# A nanobody at the end of a helix: reading the surface of a PPC domain

Let's begin with an aspartate. It sits on our target, a PPC domain-containing protein, just where a helix gives way to a short loop, and the starting nanobody meets it with both a backbone hydrogen bond and a salt bridge.

Here is the target: MRYFCAKIRYEMPDKWEMDASHPAEYHAVEAQRGRGFIIRMTTGADVFLALQEFAKDHDIRFAKIHAAFMGGLQPARFLVWAPDTRNRDNWHNEEPMTVHNLSMVLSMSGIIHPRPVKGGGEEPFPAIHFVTGGAWNVPTIGGHLLDGSIVKGVVEVFVTEILGIDVLYPEGAVIDPHAEEFPENWYKTIK

And here is the starting nanobody, a VHH of 120 residues: EVQLLESGGGEVQPGGSLRLSCAASGFTFSDYAMSWYRQAPGKQREWVSVISAGGKTYYAESVKGRFTISRDNAKNTLYLQMSSLRAEDTAVYYCAKGAWGTNKGSKRYWGQGTLVTVKP

Co-folded model of the target and the binder:
């Protein structure tokens, strides 16, 4: 079998110059903490689907997800950024990847939030970025976790419910990672 | 218009029992998780129990084994059976409509509350 090592064409910047147009600007929304959970998923569980069902069962609208005990996935399915095939000057396009070999989860972090669905309404959406690898013959790689990432052994996450906020998505809008403008905040305080 | 009306509060001796009810209207009751919360004077509102649309039940550790949440979808009514009541259970109890329906999410809604007092 022949491996193609993609020829990565990049140029190191000839120089780095501080650009005063990049201010230390931020926008913040205060929130409150609710219930805390540790969630255990064992061999055969789909990480995305299990966390989605958890949110429905416990009536969790917003949460922070942080890895607790990180076992393995087989397979791991995720999205990566790649050039847009229709416009190669775009800096990313989401492409699915699968690691079929058992690999160790090295890091996992994300949130659960409401997401608009086609046809109206919302669903709980576990939005997770993770890193996998840690096996001597599996490269360290990761991205945006997809359904179909199946636990082998045990994966545990801490979940902290977040209260007192809501999202500022336009009704029916899909979040476009290629957008040139983003809202100042994704969240608003609610009473 | 979503409306939630709690009833069944009152005074009770330690070790006693009460059953709270919450009459719901203005939404498809069977589609939503329903919850009980409580708020003691000077304290933050705290979660007590939830029952999912599919009937799964969960309890705060402080009430597990003493309280039972249930629902009657035909009557659009949520219940909380409280037993072995303690002084620390004294609070205003609130019924809450959950955010997630089987087809459509919405915001959480609250009732006006019913007072439960466990005498010393």
């Amino acid at each position: 079998m022949r491996y193609f090592c993609a020829k990565i064409r990049y140029e190191m910047p000839d120089k780095w110059e501080m650009d005063a147009s990049h201010p230390a600007e931020y926008h913040a929304v205060e929130a409150q903490r609710g219930r805390g959970f540790i969630i255990r998923m064992t061999t055969g569980a789909d990480v995305f689907l299990a966390l989605q069902e958890f949110a429905k069962d416990h009536d969790i609208r917003f949460a922070k997800i942080h890895a607790a005990f990180m076992g393995g996935l087989q397979p791991a399915r995720f999205l990566v950024w790649a050039p847009d095939t229709r416009n190669r000057d775009n800096w990313h396009n989401e492409e699915p990847m699968t690691v079929h070999n058992l690999s160790m989860v090295l890091s996992m972090s994300g949130i659960i939030h409401p997401r608009p669905v086609k046809g109206g309404g919302e669903e709980p959406f576990p939005a997770i970025h993770f890193v996998t690898g840690g096996a001597w013959n599996v490269p360290t790689i990761g991205g945006h976790l997809l359904d179909g990432s199946i636990v082998k052994g045990v994966v545990e996450v801490f979940v902290t419910e977040i209260l007192g906020i809501d999202v500022l998505y336009p009704e029916g809008a899909v979040i476009d990672p290629h957008a040139e403008e983003f809202p100042e905040n994704w969240y608003k305080t609610i009473k | 218009e979503v409306q939630l009306l709690e009833s069944g509060g009152g005074e009770v001796q330690p070790g006693g029992s009460l059953r709270l009810s919450c009459a719901a209207s203005g939404f498809t009751f069977s589609d939503y998780a329903m919850s009980w919360y409580r708020q003691a004077p000077g304290k933050q509102r705290e979660w007590v129990s939830v029952i999912s649309a599919g009937g799964k039940t969960y309890y705060a550790e402080s009430v597990k084994g003493r309280f039972t949440i249930s629902r009657d979808n035909a009557k659009n009514t949520l219940y909380l059976q409280m037993s072995s009541l303690r002084a620390e259970d004294t609070a205003v109890y609130y019924c809450a409509k959950g955010a997630w329906g089987t087809n459509k999410g919405s915001k959480r809604y609250w009732g006006q509350g019913t007072l439960v007092t466990v005498k010393p």

The structures and binding effects I describe may be plausible, but all are computed predictions, and none is measured. Numbering runs sequentially along each chain, without an antibody scheme.

Our aspartate is target D59. Before it come the helix residues A55, K56, D57 and H58, and after it the loop continues through I60 and R61. Strand residues P114, E122, E123 and P124 lie nearby. The binder lays CDR2 against D57 and H58, brings CDR3 to the loop and strands, and rests framework residue W47 on target R35. Both chains have a K56, so I will say whose I mean.

We compare each mutant with the reference, the best design so far, which for now is the starting nanobody.

## The flanks of CDR3 and target D59

Take G98R, in the binder's CDR3. It underperforms the reference in silico by a wide margin. The glycine only grazes target D59, and with arginine there the binder cannot be placed reliably, so we have no new contacts to trust. A positive charge beside an aspartate sounds attractive, but glycine takes up little room and allows unusual backbone angles, and the loop may need either property.

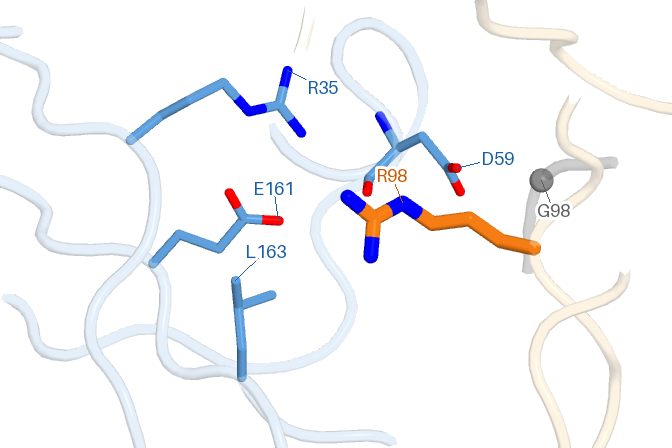
Binder mutation G98R, laid onto the reference pose, with the old residue in gray, the new side chain in orange and target R35, D59, E161 and L163 in blue. Each close-up shows one of several predicted models, with close polar atoms joined by dashes; a bond that most other predictions lack is treated as absent in the text.

At the other end of CDR3 we have R108L, a large predicted loss. In the reference, binder R108 forms a salt bridge with target D59 and a hydrogen bond to its backbone. A leucine side chain can do neither, which probably explains why the mutant has no convincing docked position.

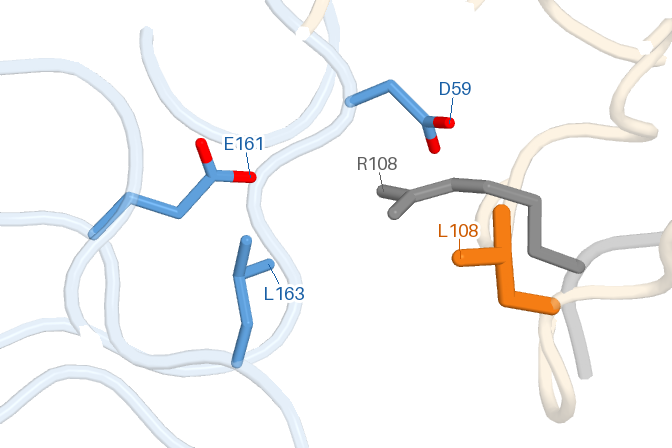
Binder mutation R108L, with target D59, E161 and L163.

What about a charged replacement, R108E? It is far inferior by the score, and its placement is uncertain. Glutamate would face target D59 with a like charge and no hydrogen to donate. Taken with the leucine result, this suggests that the position needs a positive donor, so R108 stays.

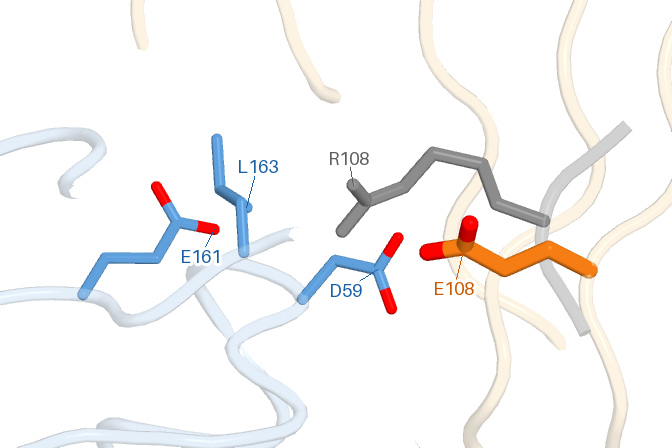
Binder mutation R108E, with target D59, E161 and L163.

## CDR2 and the target helix

Over in CDR2, the binder mutation K56A brings a large predicted loss. The lysine lies against target D57 and pairs with its carboxylate. Alanine has neither the reach nor the charge, and no dependable complex emerges. My inference is that this salt bridge helps hold CDR2 on the helix.

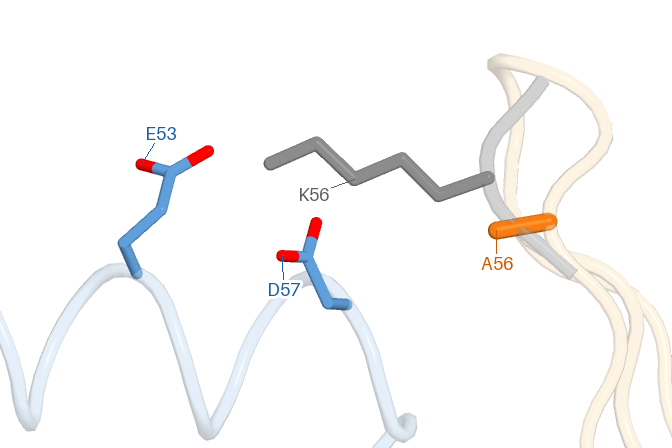
Binder mutation K56A, with target E53 and D57.

Two residues along, Y58N underperforms in silico, plainly though less severely. Binder Y58 rests against target D57 and H58, whereas the asparagine mutant gives no arrangement we can rely on. A small polar amide probably cannot cover the end of the helix as a broad ring does.

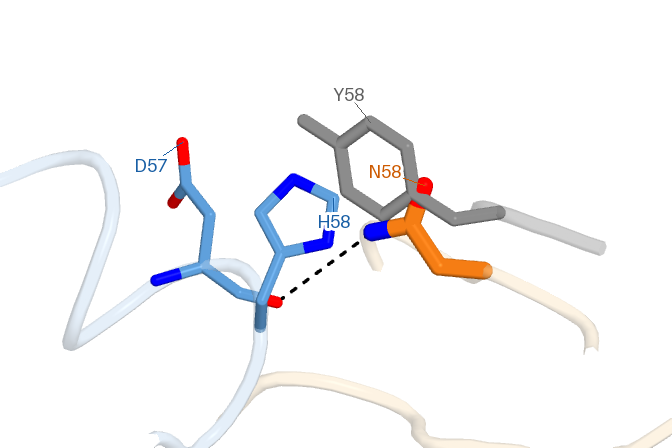
Binder mutation Y58N, with target D57 and H58.

## CDR3 between loop and strands

Back in CDR3, consider A99P. By the score it is much inferior to the reference. Binder A99 uses its backbone to hydrogen-bond with target D59, and with proline the binding geometry is left in doubt. Proline has no amide hydrogen and restricts the backbone, and either feature could disrupt that bond.

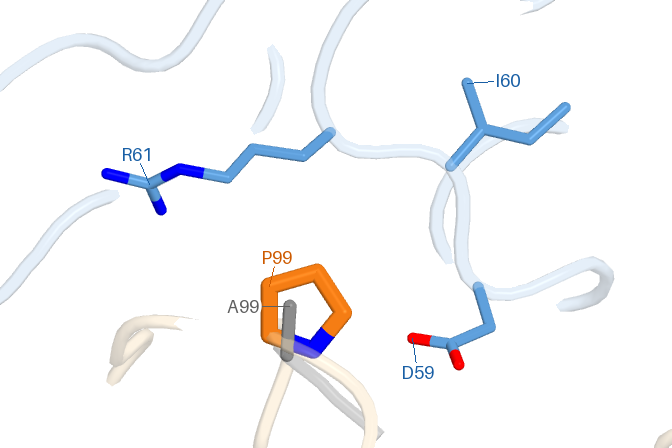
Binder mutation A99P, with target D59, I60 and R61.

Next door, W100D underperforms heavily in silico. Binder W100 has the broadest footprint in the interface: it lies against target K56, I60, R61, P114, E122, E123 and P124, and hydrogen-bonds to the backbone of I60. The aspartate mutant finds no clear seat. It presumably gives up much of that surface while bringing negative charge toward the target's glutamates.

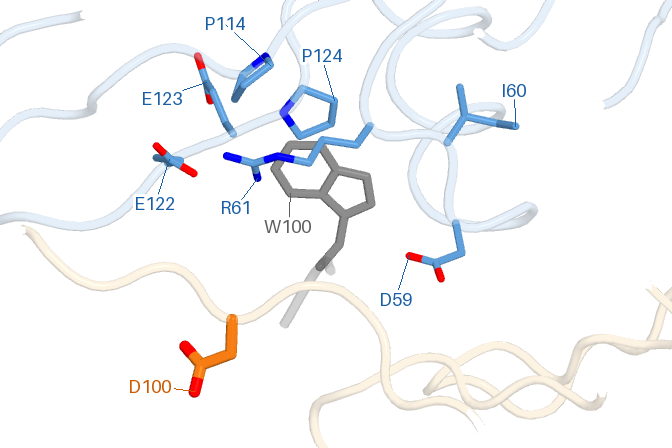
Binder mutation W100D, laid onto the reference pose, with target I60, R61, P114 and E122 to P124.

Now a hydrophobic residue in the same place, W100L. The predicted loss is again large, and no trustworthy contacts replace those of the tryptophan. So hydrophobicity alone seems insufficient. Leucine is smaller and branched, without the flat face that suits the target's prolines or a ring NH to offer the target's backbone.

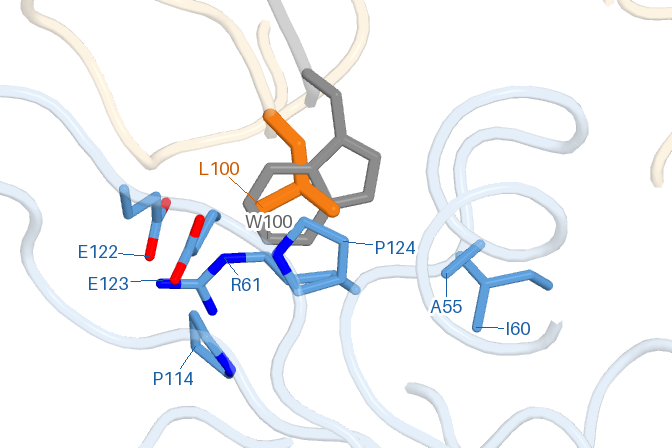
Binder mutation W100L, with target A55, I60, R61, P114 and E122 to P124.

## The aromatic positions of CDR2 and CDR3

We return to CDR2 for Y58F, which outperforms the reference in silico. The phenylalanine sits against target D57 and H58 just as the tyrosine does, so the contacts do not explain the gain. Perhaps the hydroxyl pays a price for leaving water without finding a good partner. Together with Y58N, the result points to the ring as the useful part. We carry F58 forward, and this mutant becomes the reference.

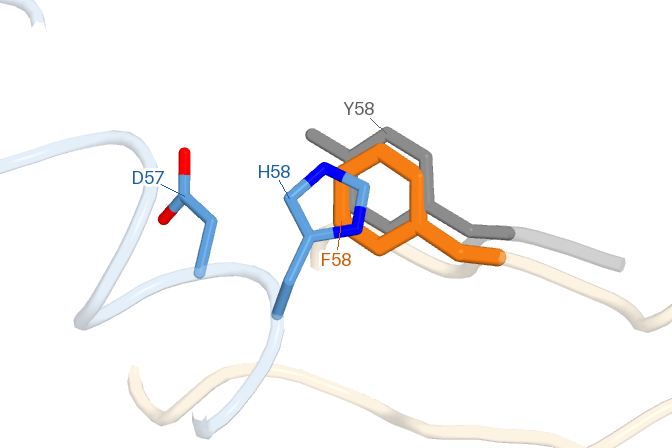
Binder mutation Y58F, with target D57 and H58.

On that background, W100K in CDR3 is far inferior by the score. Lysine could in principle pair with target E122 or E123, but the prediction settles on no definite complex. Acidic, aliphatic and basic replacements have now all fallen short, which suggests that the size and shape of the indole are what fit between the target's loop and strands.

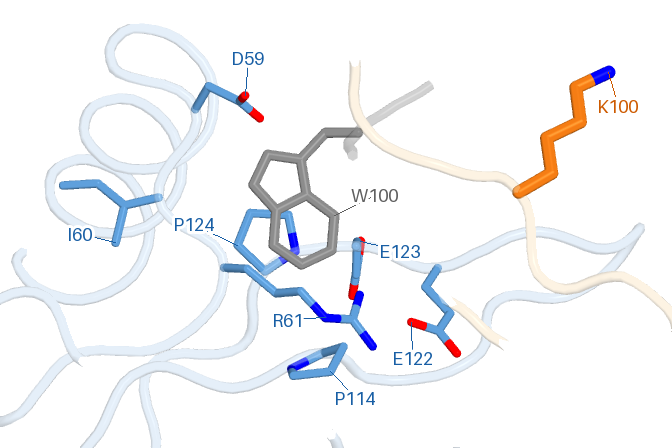
Binder mutation W100K, laid onto the reference pose, with target I60, R61, P114 and E122 to P124.

## Around target D57 and D59

With G98K in CDR3, we get a large predicted loss. The glycine's glancing contact with target D59 gives way to an unresolved interface. Lysine is slimmer at its tip than arginine, yet fares similarly, consistent with a need for space or backbone freedom. Both are long and positive, though, so we cannot separate size from charge.

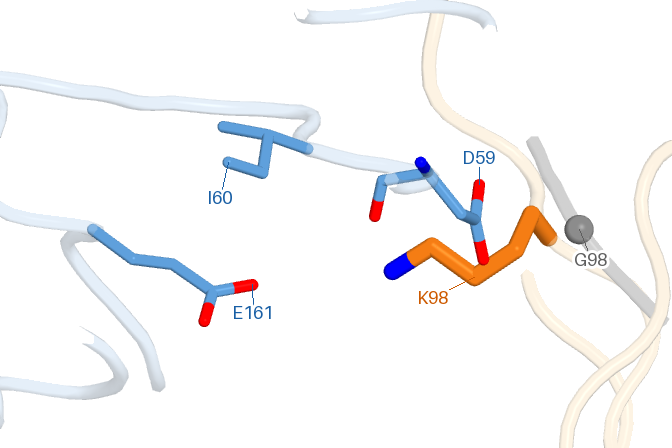
Binder mutation G98K, laid onto the reference pose, with target D59, I60 and E161.

In the binder's CDR2, K56H strongly underperforms the reference in silico. Where lysine makes its salt bridge to target D57, histidine leaves the docking ambiguous. It is shorter and mostly uncharged at neutral pH, so it is probably a poor partner for that carboxylate.

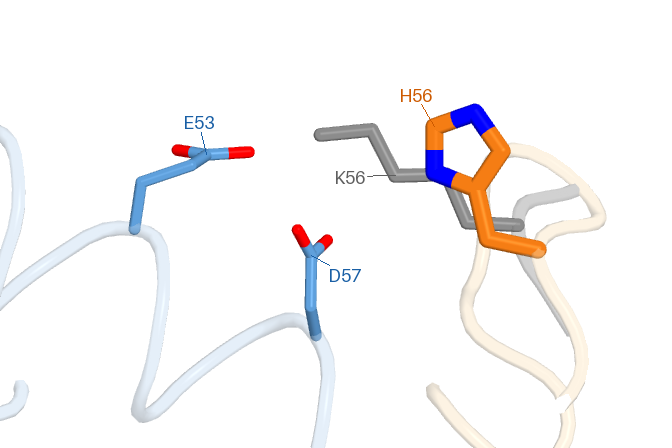
Binder mutation K56H, with target E53 and D57.

And a larger ring at that binder position, K56Y? This too is much inferior by the score, with no well-defined fit to inspect. Tyrosine offers surface and a hydroxyl, but cannot form a salt bridge with target D57. Alanine, histidine and tyrosine all lack a dependable positive charge, and that is the simplest reading of their results.

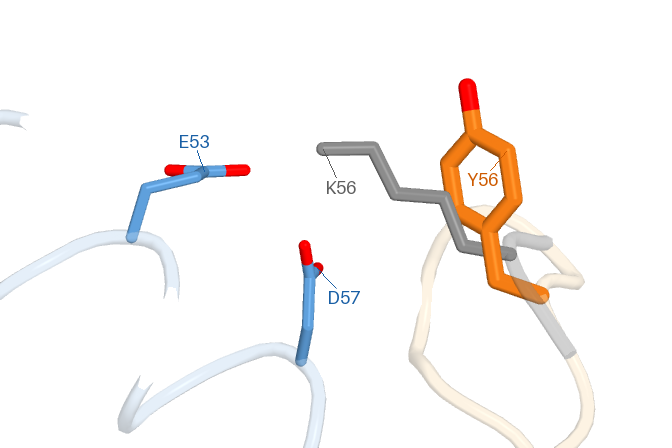
Binder mutation K56Y, with target E53 and D57.

G98R now comes up again, this time in the binder carrying F58. It is once more a large predicted loss. As before, glycine's light touch on target D59 is exchanged for a complex too uncertain to interpret. The change in CDR2 apparently does nothing to make room for arginine in CDR3.

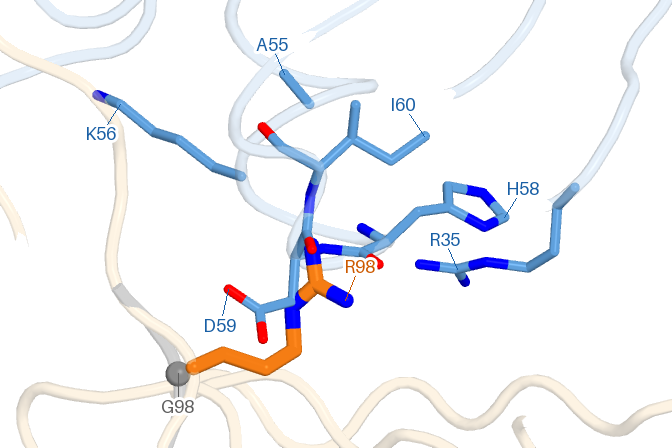
Binder mutation G98R, laid onto the pose of the F58 reference, with target R35, A55, K56, H58, D59 and I60.

## CDR3 near target R61

Now put a large aromatic residue into CDR3 with A99W. The mutant is superior to the reference by the score. Binder W99 keeps the backbone hydrogen bond that alanine makes to target D59, and adds side-to-side contact with D59 and R61. An indole is a good general partner for arginine, whose flat, charged end can lie along a ring. Set beside A99P, this suggests that the position welcomes bulk as long as the backbone can still make its bond.

The effects spread, too. Binder A33, in CDR1, now meets target D59, and binder W100 gains a hydrogen bond to the backbone of target A55. Binder R108 loses its hydrogen bond to the D59 backbone but keeps the salt bridge. We cannot say which shift matters most to the predicted gain. W99 joins F58 in the new reference.

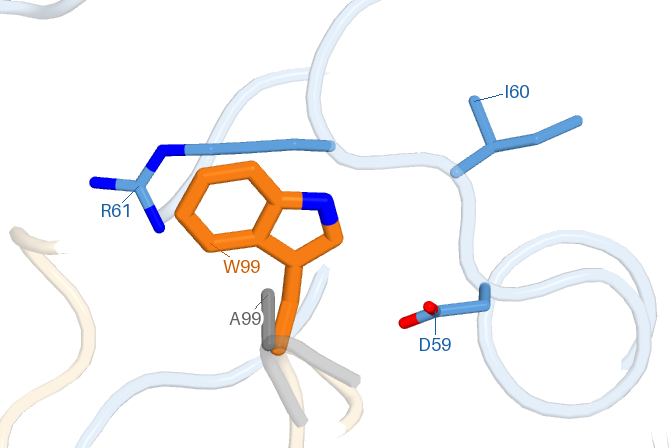
Binder mutation A99W, with target D59, I60 and R61.

Further along CDR3, S106D comes out about level with the reference in silico. Binder S106 only brushes target R61 and D166, and the aspartate is just as tenuously in touch with target E122. The added charge probably sits too far out to matter, and we keep the serine.

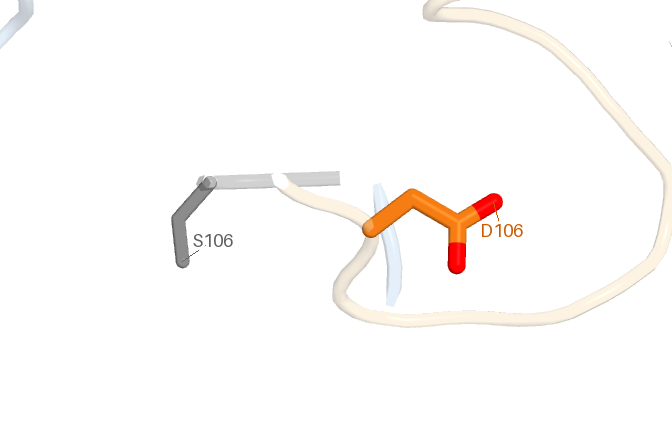
Binder mutation S106D, with the reference binder laid onto the new pose and no target residue near enough to draw.

The neutral amide, S106N, gives no appreciable predicted gain or loss. Asparagine skims target R61 and E122 in place of R61 and D166. This looks like a rim position that tolerates small polar residues, and the reference is unchanged.

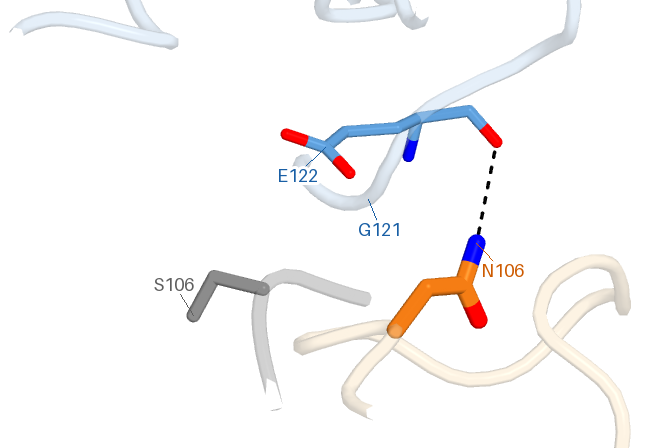
Binder mutation S106N, with the reference binder laid onto the new pose, beside target G121 and E122.

## The interface as a whole

The best design overall carries Y58F and A99W: EVQLLESGGGEVQPGGSLRLSCAASGFTFSDYAMSWYRQAPGKQREWVSVISAGGKTFYAESVKGRFTISRDNAKNTLYLQMSSLRAEDTAVYYCAKGWWGTNKGSKRYWGQGTLVTVKP

It outperforms the starting nanobody in silico by a large margin, although confidence in its predicted interface is only moderate.

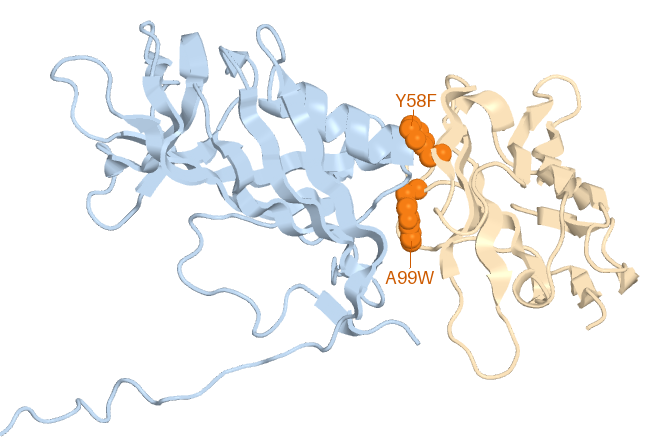
The whole final complex, with the target in pale blue, the binder in pale orange and the side chains from Y58F and A99W as orange spheres.

So what does this target want from a binder? The predictions favor positive partners for its aspartates: binder K56 for target D57, and binder R108 for target D59. Around those salt bridges they favor aromatic surfaces. Binder F58 covers D57 and H58 on the helix, W99 lies against D59 and R61 while keeping its backbone hydrogen bond, and W100 spans the helix end, loop and strands, bonding to the backbones of target A55 and I60. Binder A33, W47 and S52 add supporting contacts that these mutants do not test.

The same predictions argue against removing either positive charge, replacing W100, trading the ring at binder position 58 for a small amide, or putting proline at 99. They favor glycine over a long basic residue at 98, even with an aspartate close by, and they leave you a choice of small polar side chains at 106.